Researcher: The target is a ubiquitin-like domain-containing protein from Solanaceae: MAGGPRIRIKVESPTSKFYTEVRGNSTVKELMKIIIKVWGDEYMSVYHKSTKMKSDQPLSAYHIKDGSIVKIKIFAEPPDEPPQRPTWTRQPLASGHST

The starting antibody Fv, numbered sequentially along each chain: VH: QVQLQQSAAELARPGASVKMSCKASGYNIKYRSIHWVKQRPGQGLEWIGYILPSYDMTEYNQNFKDKTTLTADKSSSTAYMQLNSLTSEDSAVYYCARQGRGNKLDYWGQGTLVTVSA VL: DIVLTQSPASLAVSLGQRATISCRASESVNLPGRNRLNWFQQTPGQPPKLLIYGASNLHSGVPARFSGSGSGTDFSLNIHPMEEDDTAMYFCQQNLDMRITFGGGTKLEIK

A model of the two together, with the target as the first chain:
């Protein structure tokens, strides 16, 4: 079949889920665009089992097939309200790497 | 403190193009979509489209699909909107707005006035 | 496109009284447990200011006299008690799937 068959997958977040169809040769990026439109959360990682998927890779590289589950993890980001910043600016202290 | 600073007012002739900017500070532009909104004098709000830089993702209102181009430069933390083939109908204030968590437009630029006159 | 119809187009309310603005969507803006309808205030010469998101959630820094209600297709913004600073235009806005539409606006002023 040209383009590969459509597969139905389940997308899970910590609090919600939905089902969608994609072609097996779709990229992870294409799946992430679908998730963003459904949930509107731009700051996520997607996982199949324990493997974090790279956005430029095809879903097939992660063995995603009909009935597979993709889980999302929301990235930590600053609060929707900006933090109060001091009126002074300092260079950060050198990062402490123990030797 | 999140802030969106828009470029200065534009005066243009019919048929020309203008490109305006929306510079973001206080957050990382690549992780939040920027929406663009048109408002003609004394009129309501009209959605133009959005850009989400992390995914090179854009969508346009059908009415603006052939009129506008949305881009972003992540290194300068700046979103851009180009308007082409200007007519008097394009005379308006144009806002950029950030989409925050929960699908809310929580921060807005001050607007860029575009005036198209012969 | 999801059409948002606001009513009334203009409204005059006495200080201390209740102002109620309605917004009706042509299609449901509800994903289960999530109404993707927001409310904005706009004073002349200023950008819109977010008041309410998700139909009923008060945005940070917005006074508690503002409240939102509704689900699916029918939504309301309430202002009680009405204060002088509340004279403005008010817009509902849906963002179900990142393709935004706005209501036509309601002009609110002191009677």

Modeller: Every structure and binding outcome here is a computed prediction, not a measurement.

Researcher: The first step is H:R101S/L:P32A/L:D97L, with H: and L: marking the binder's heavy and light chains and target residues unprefixed. H:R101 in CDR-H3 grazes I74 and F75, L:P32 in CDR-L1 has no steady contact, and L:D97 in CDR-L3 rests against K37. Stronger or weaker candidate?

Modeller: Much stronger, by prediction, so this becomes the baseline. The pose shifts: H:S101 hydrogen-bonds to E42, L:A32 brushes S16, V38 and W39, and L:L97 covers K37 and V38. Leucine plausibly suits that greasy surface, though no edit is isolated.

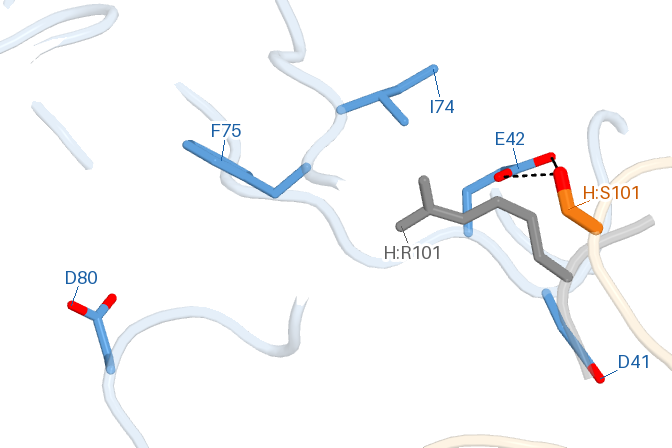
H:R101S near D41, E42, I74 and F75, with the old side chain gray, the new one orange and target residues blue. These views use one predicted model apiece and draw its polar contacts as dashes; a bond that most other predictions lack is treated as absent in the text.

Researcher: What is the impact of H:L52D/H:Y55M in CDR-H2? H:L52 touches I36, and H:Y55 lies along the target helix at K29, M32 and I36.

Modeller: Predicted binding strength falls sharply, and the baseline stays. No reliable pose emerges. A charge beside hydrophobic I36 is probably costly, as may be losing the ring.

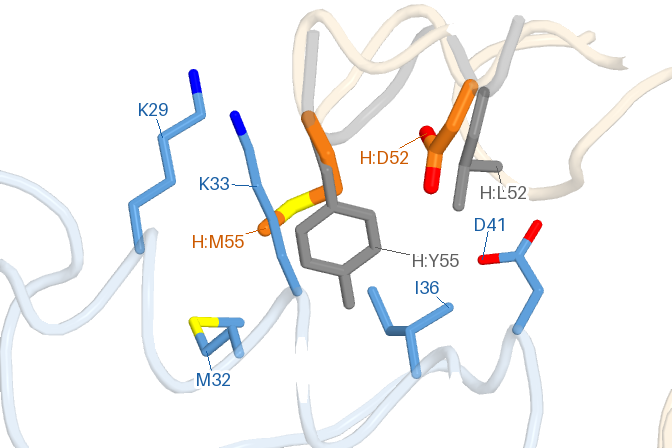
H:L52D/H:Y55M with K29, M32, K33, I36 and D41.

Researcher: Does H:L52D/H:D56N make a better binder? Besides the leucine on I36, it replaces an aspartate salt-bridged to K29.

Modeller: No, a far worse one in the prediction, again with no dependable pose. The shared H:L52D is the likely culprit, although it never appears alone.

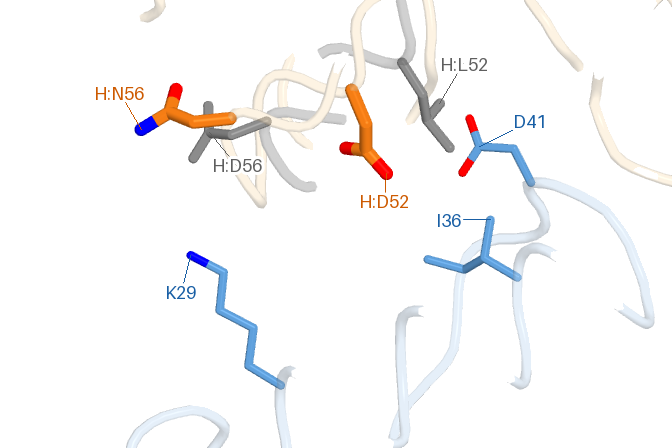
H:L52D/H:D56N with K29, I36 and D41.

Researcher: Summarise H:K30T/H:N103T/L:H59E. H:K30 in CDR-H1 salt-bridges to E81, H:N103 in CDR-H3 skims W39 and G40, and L:H59 in CDR-L2 has no lasting contact.

Modeller: Essentially unaltered predicted binding, so the edits are not kept. H:T103 skims the same residues, the other two make no steady contact, and H:G102 gains a backbone hydrogen bond with D41. The E81 bridge seems dispensable, or its loss is offset.

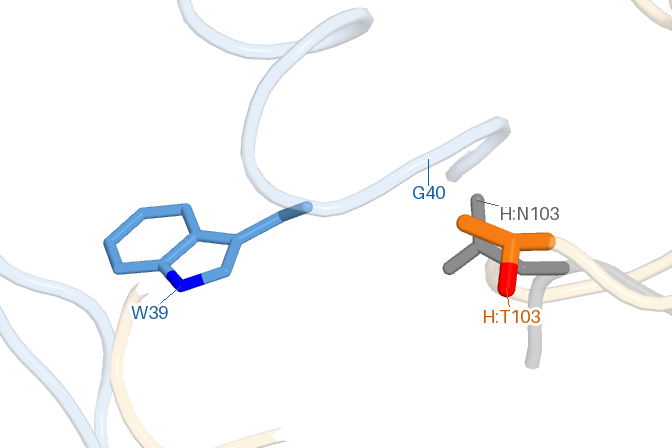
H:N103T beside W39 and G40.

Researcher: Would H:S54Q/H:T58I in CDR-H2 be stronger or weaker? H:S54 just reaches K29, while H:T58 holds no contact.

Modeller: Stronger, the prediction suggests, and both edits join the baseline. Neither new residue steadily touches the target, so contacts don't explain the gain.

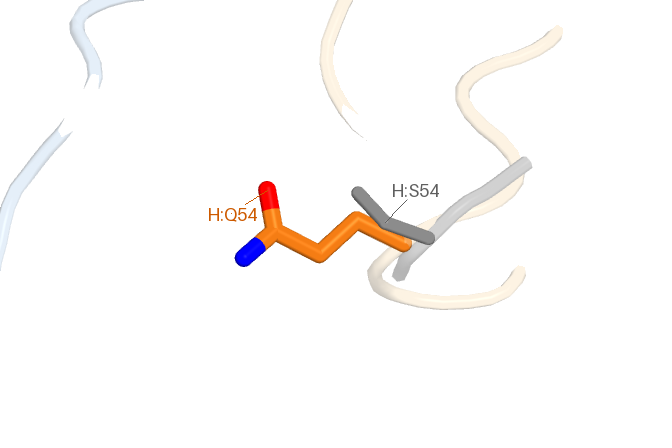
H:S54Q, with no target residue near enough to draw.

Researcher: How does H:Y55F/H:N103S/L:R34M affect binding? H:Y55 now spans K29, M32, K33 and I36, H:N103 grazes W39, G40 and D41, and L:R34 in CDR-L1 hydrogen-bonds to the W39 backbone.

Modeller: Computed binding strength increases, and all three carry forward. H:F55 keeps the helix contacts and adds the target's S55. H:S103 and L:M34 only brush the target around W39, while H:Q99 gains a hydrogen bond to D41. A plain ring may suit that largely nonpolar patch, but the credit is shared.

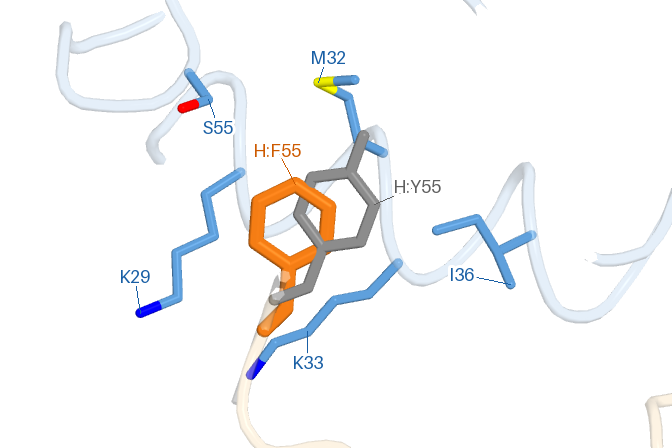
H:Y55F against K29, M32, K33, I36 and S55.

Researcher: Is H:L52A/H:F55W/H:G102R a better binder? H:L52 touches I36, H:F55 covers the helix and S55, and the H:G102 backbone in CDR-H3 bonds to E42.

Modeller: No, it is predicted to be worse. H:R102 keeps the backbone bond and H:D56 gains a bridge to K29, but H:A52 loses I36, H:W55 loses S55, and H:R32 no longer hydrogen-bonds to Y43. Alanine is probably too short to reach.

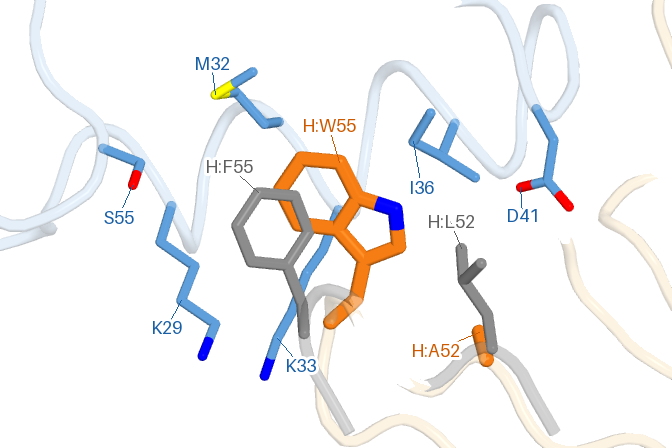
H:L52A/H:F55W with K29, M32, K33, I36, D41 and S55.

Researcher: What follows from H:L52V/H:S101T/L:L97S? The old residues respectively touch I36, hydrogen-bond to E42, and cover K37 and V38.

Modeller: Greatly reduced predicted binding. H:T101 still bonds to E42, but H:V52 only grazes D41 and L:S97 hardly reaches K37. The pose shifts, and H:R32 leaves Y43 for a salt bridge with E42. Shortening both leucines probably loosens the hold on the helix.

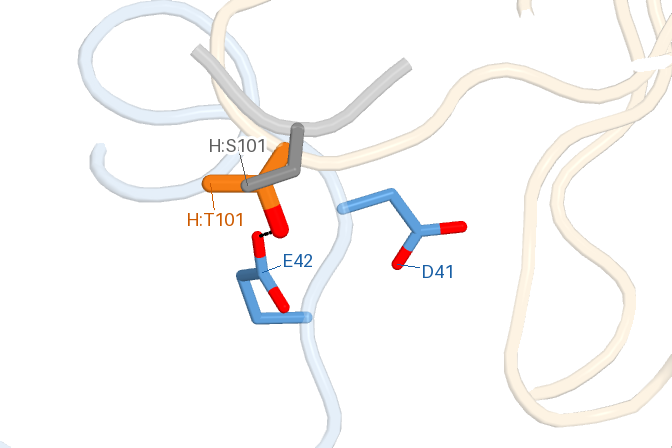
H:S101T beside D41 and E42.

Researcher: Stronger or weaker with H:S101K/H:G102D/L:L31W? Both heavy residues hydrogen-bond to E42, and L:L31 in CDR-L1 leans on V38.

Modeller: Weaker, it seems from the prediction. L:W31 adds F18, but H:K101 merely brushes E42 and H:D102 puts a negative charge beside it. Lost bonding and repulsion likely outweigh the extra packing.

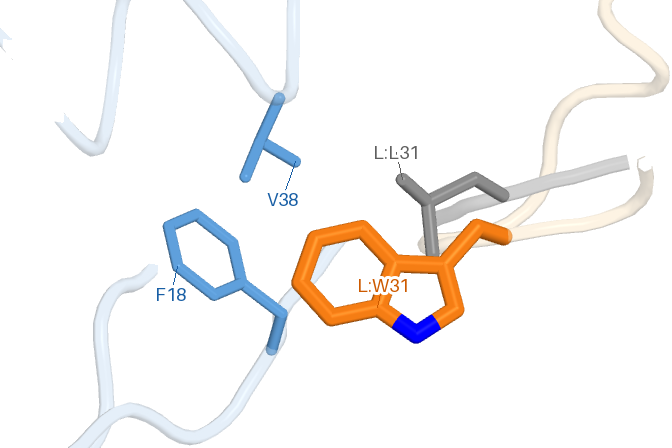
L:L31W with F18 and V38.

Researcher: Identify the impact of H:E59D/H:G102V/L:L31H. H:E59 in CDR-H2 salt-bridges to K37, H:G102 bonds to E42, and L:L31 contacts V38.

Modeller: Modelled binding strength decreases. L:H31 retains V38, but H:D59 loses the bridge, presumably being too short. The H:V102 backbone pairs with W39 instead, and the H:S101 bond to E42 and H:R32 bond to Y43 disappear.

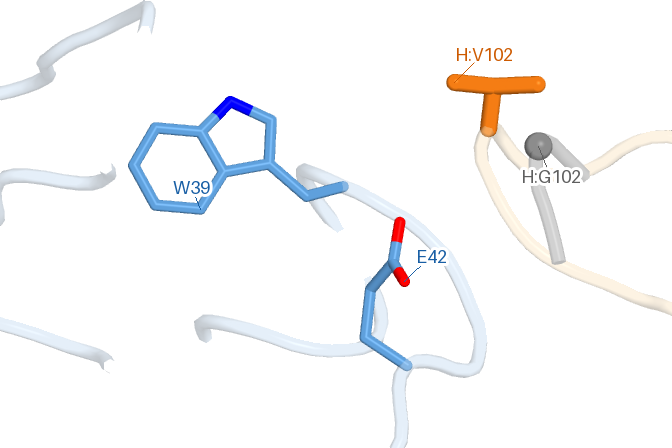
H:G102V with W39 and E42.

Researcher: Does H:R32K/H:L52Y improve the binder? H:R32 in CDR-H1 lies against D41 and Y43, hydrogen-bonding to Y43 and the D41 backbone. H:L52 sits on I36.

Modeller: No, predicted binding is worse. H:K32 keeps the backbone bond and touches Y43 without bonding to it, perhaps for want of arginine's branched tip. H:Y52 contacts I36 and D41, and may crowd the site.

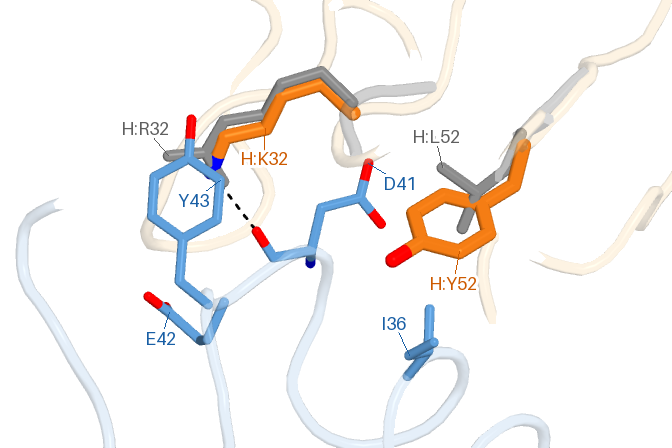
H:R32K/H:L52Y with I36, D41, E42 and Y43.

Researcher: Summarise H:S33G/H:G102I. H:S33 in CDR-H1 bonds to D41 through both backbone and side chain, and H:G102 bonds to E42.

Modeller: Sharply reduced binding is expected. H:G33 keeps only the backbone bond, H:I102 switches to W39, and H:R32 comes off Y43, despite new tyrosine bonds to D41 and E81. The missing hydroxyl and a branched residue at H:102 may both unsettle the grip on this loop.

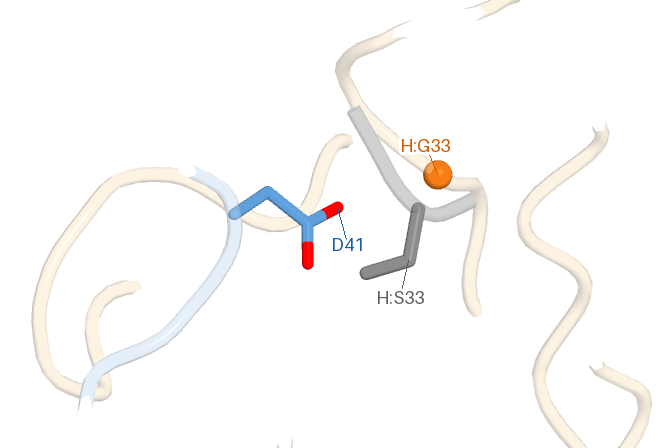
H:S33G near D41, with the old binder laid onto the new pose.

Researcher: Would H:F55G/H:G102S/L:L31F be stronger or weaker? These positions currently engage the helix and S55, E42, and V38, respectively.

Modeller: Weaker, as modelled. H:S102 and L:F31 keep their contacts, but H:G55 offers only a backbone bond to K33. Bonds from H:Q99 to D41 and H:S101 to E42 also go. Losing the ring's broad coverage probably matters.

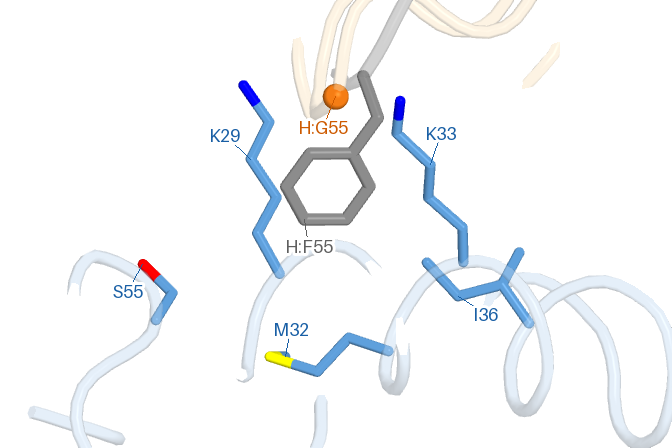
H:F55G with K29, M32, K33, I36 and S55.

Researcher: What does H:M57Q/L:G33Q do to binding? H:M57 in CDR-H2 stretches across K33, I36 and K37, and L:G33 in CDR-L1 skims S16.

Modeller: Predicted strength drops. H:Q57 retains only K33, while L:Q33 lightly touches T15 and S16. A polar amide likely suits I36 and the lysines' carbon stems less than methionine does.

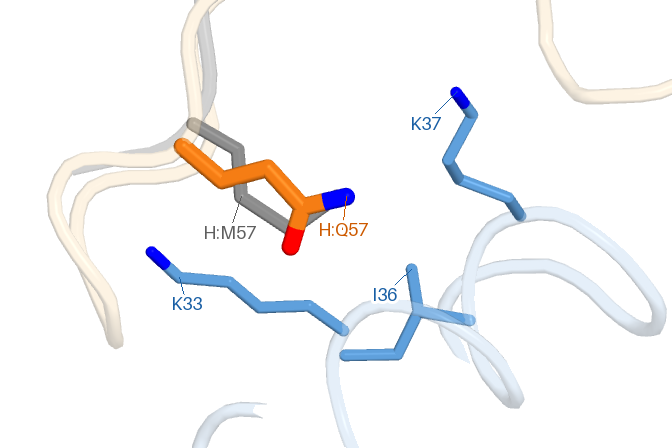
H:M57Q with K33, I36 and K37.

Researcher: Does H:S101A/H:S103R make a better binder? H:S101 hydrogen-bonds to E42, and H:S103 grazes W39 and G40.

Modeller: No, a much worse one by prediction. H:R103 bonds to the I36 and K37 backbones, but H:A101 only brushes D41 and E42. The bonds from H:G102 to E42, H:R32 to Y43 and L:A32 to S16 vanish too. Arginine's bulk may disturb the fit, compounding the lost hydroxyl.

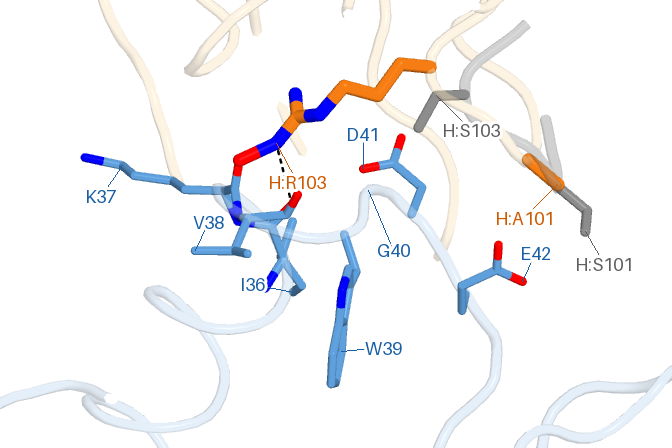
H:S101A/H:S103R along the target from I36 to E42.

Researcher: Which design is best overall?

Modeller: The baseline from step six, with H:S54Q/H:Y55F/H:T58I/H:R101S/H:N103S/L:P32A/L:R34M/L:D97L. It is predicted to bind far better than the start, with a confidently modelled interface: VH: QVQLQQSAAELARPGASVKMSCKASGYNIKYRSIHWVKQRPGQGLEWIGYILPQFDMIEYNQNFKDKTTLTADKSSSTAYMQLNSLTSEDSAVYYCARQGSGSKLDYWGQGTLVTVSA VL: DIVLTQSPASLAVSLGQRATISCRASESVNLAGMNRLNWFQQTPGQPPKLLIYGASNLHSGVPARFSGSGSGTDFSLNIHPMEEDDTAMYFCQQNLLMRITFGGGTKLEIK

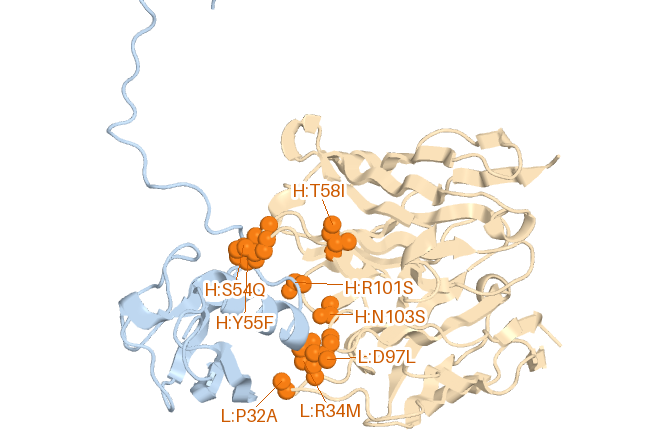
The final complex, target pale blue and binder pale orange, with changed side chains as orange spheres.

Researcher: What does this target want from a binder?

Modeller: On the helix from K29 to V38, the predictions favor hydrophobic coverage: phenylalanine at H:55, methionine at H:57, and leucines at H:52, L:31 and L:97, with H:E59 long enough to reach K37.

At the D41 to Y43 loop, they favor hydrogen-bond donors: H:R32, H:Q99, and serines at H:33 and H:101, beside glycine at H:102.

They disfavor aspartate near I36 or E42, shortening the helix-facing side chains, and adding bulk at H:101 to H:103. Because every step combines edits, these preferences remain inferences.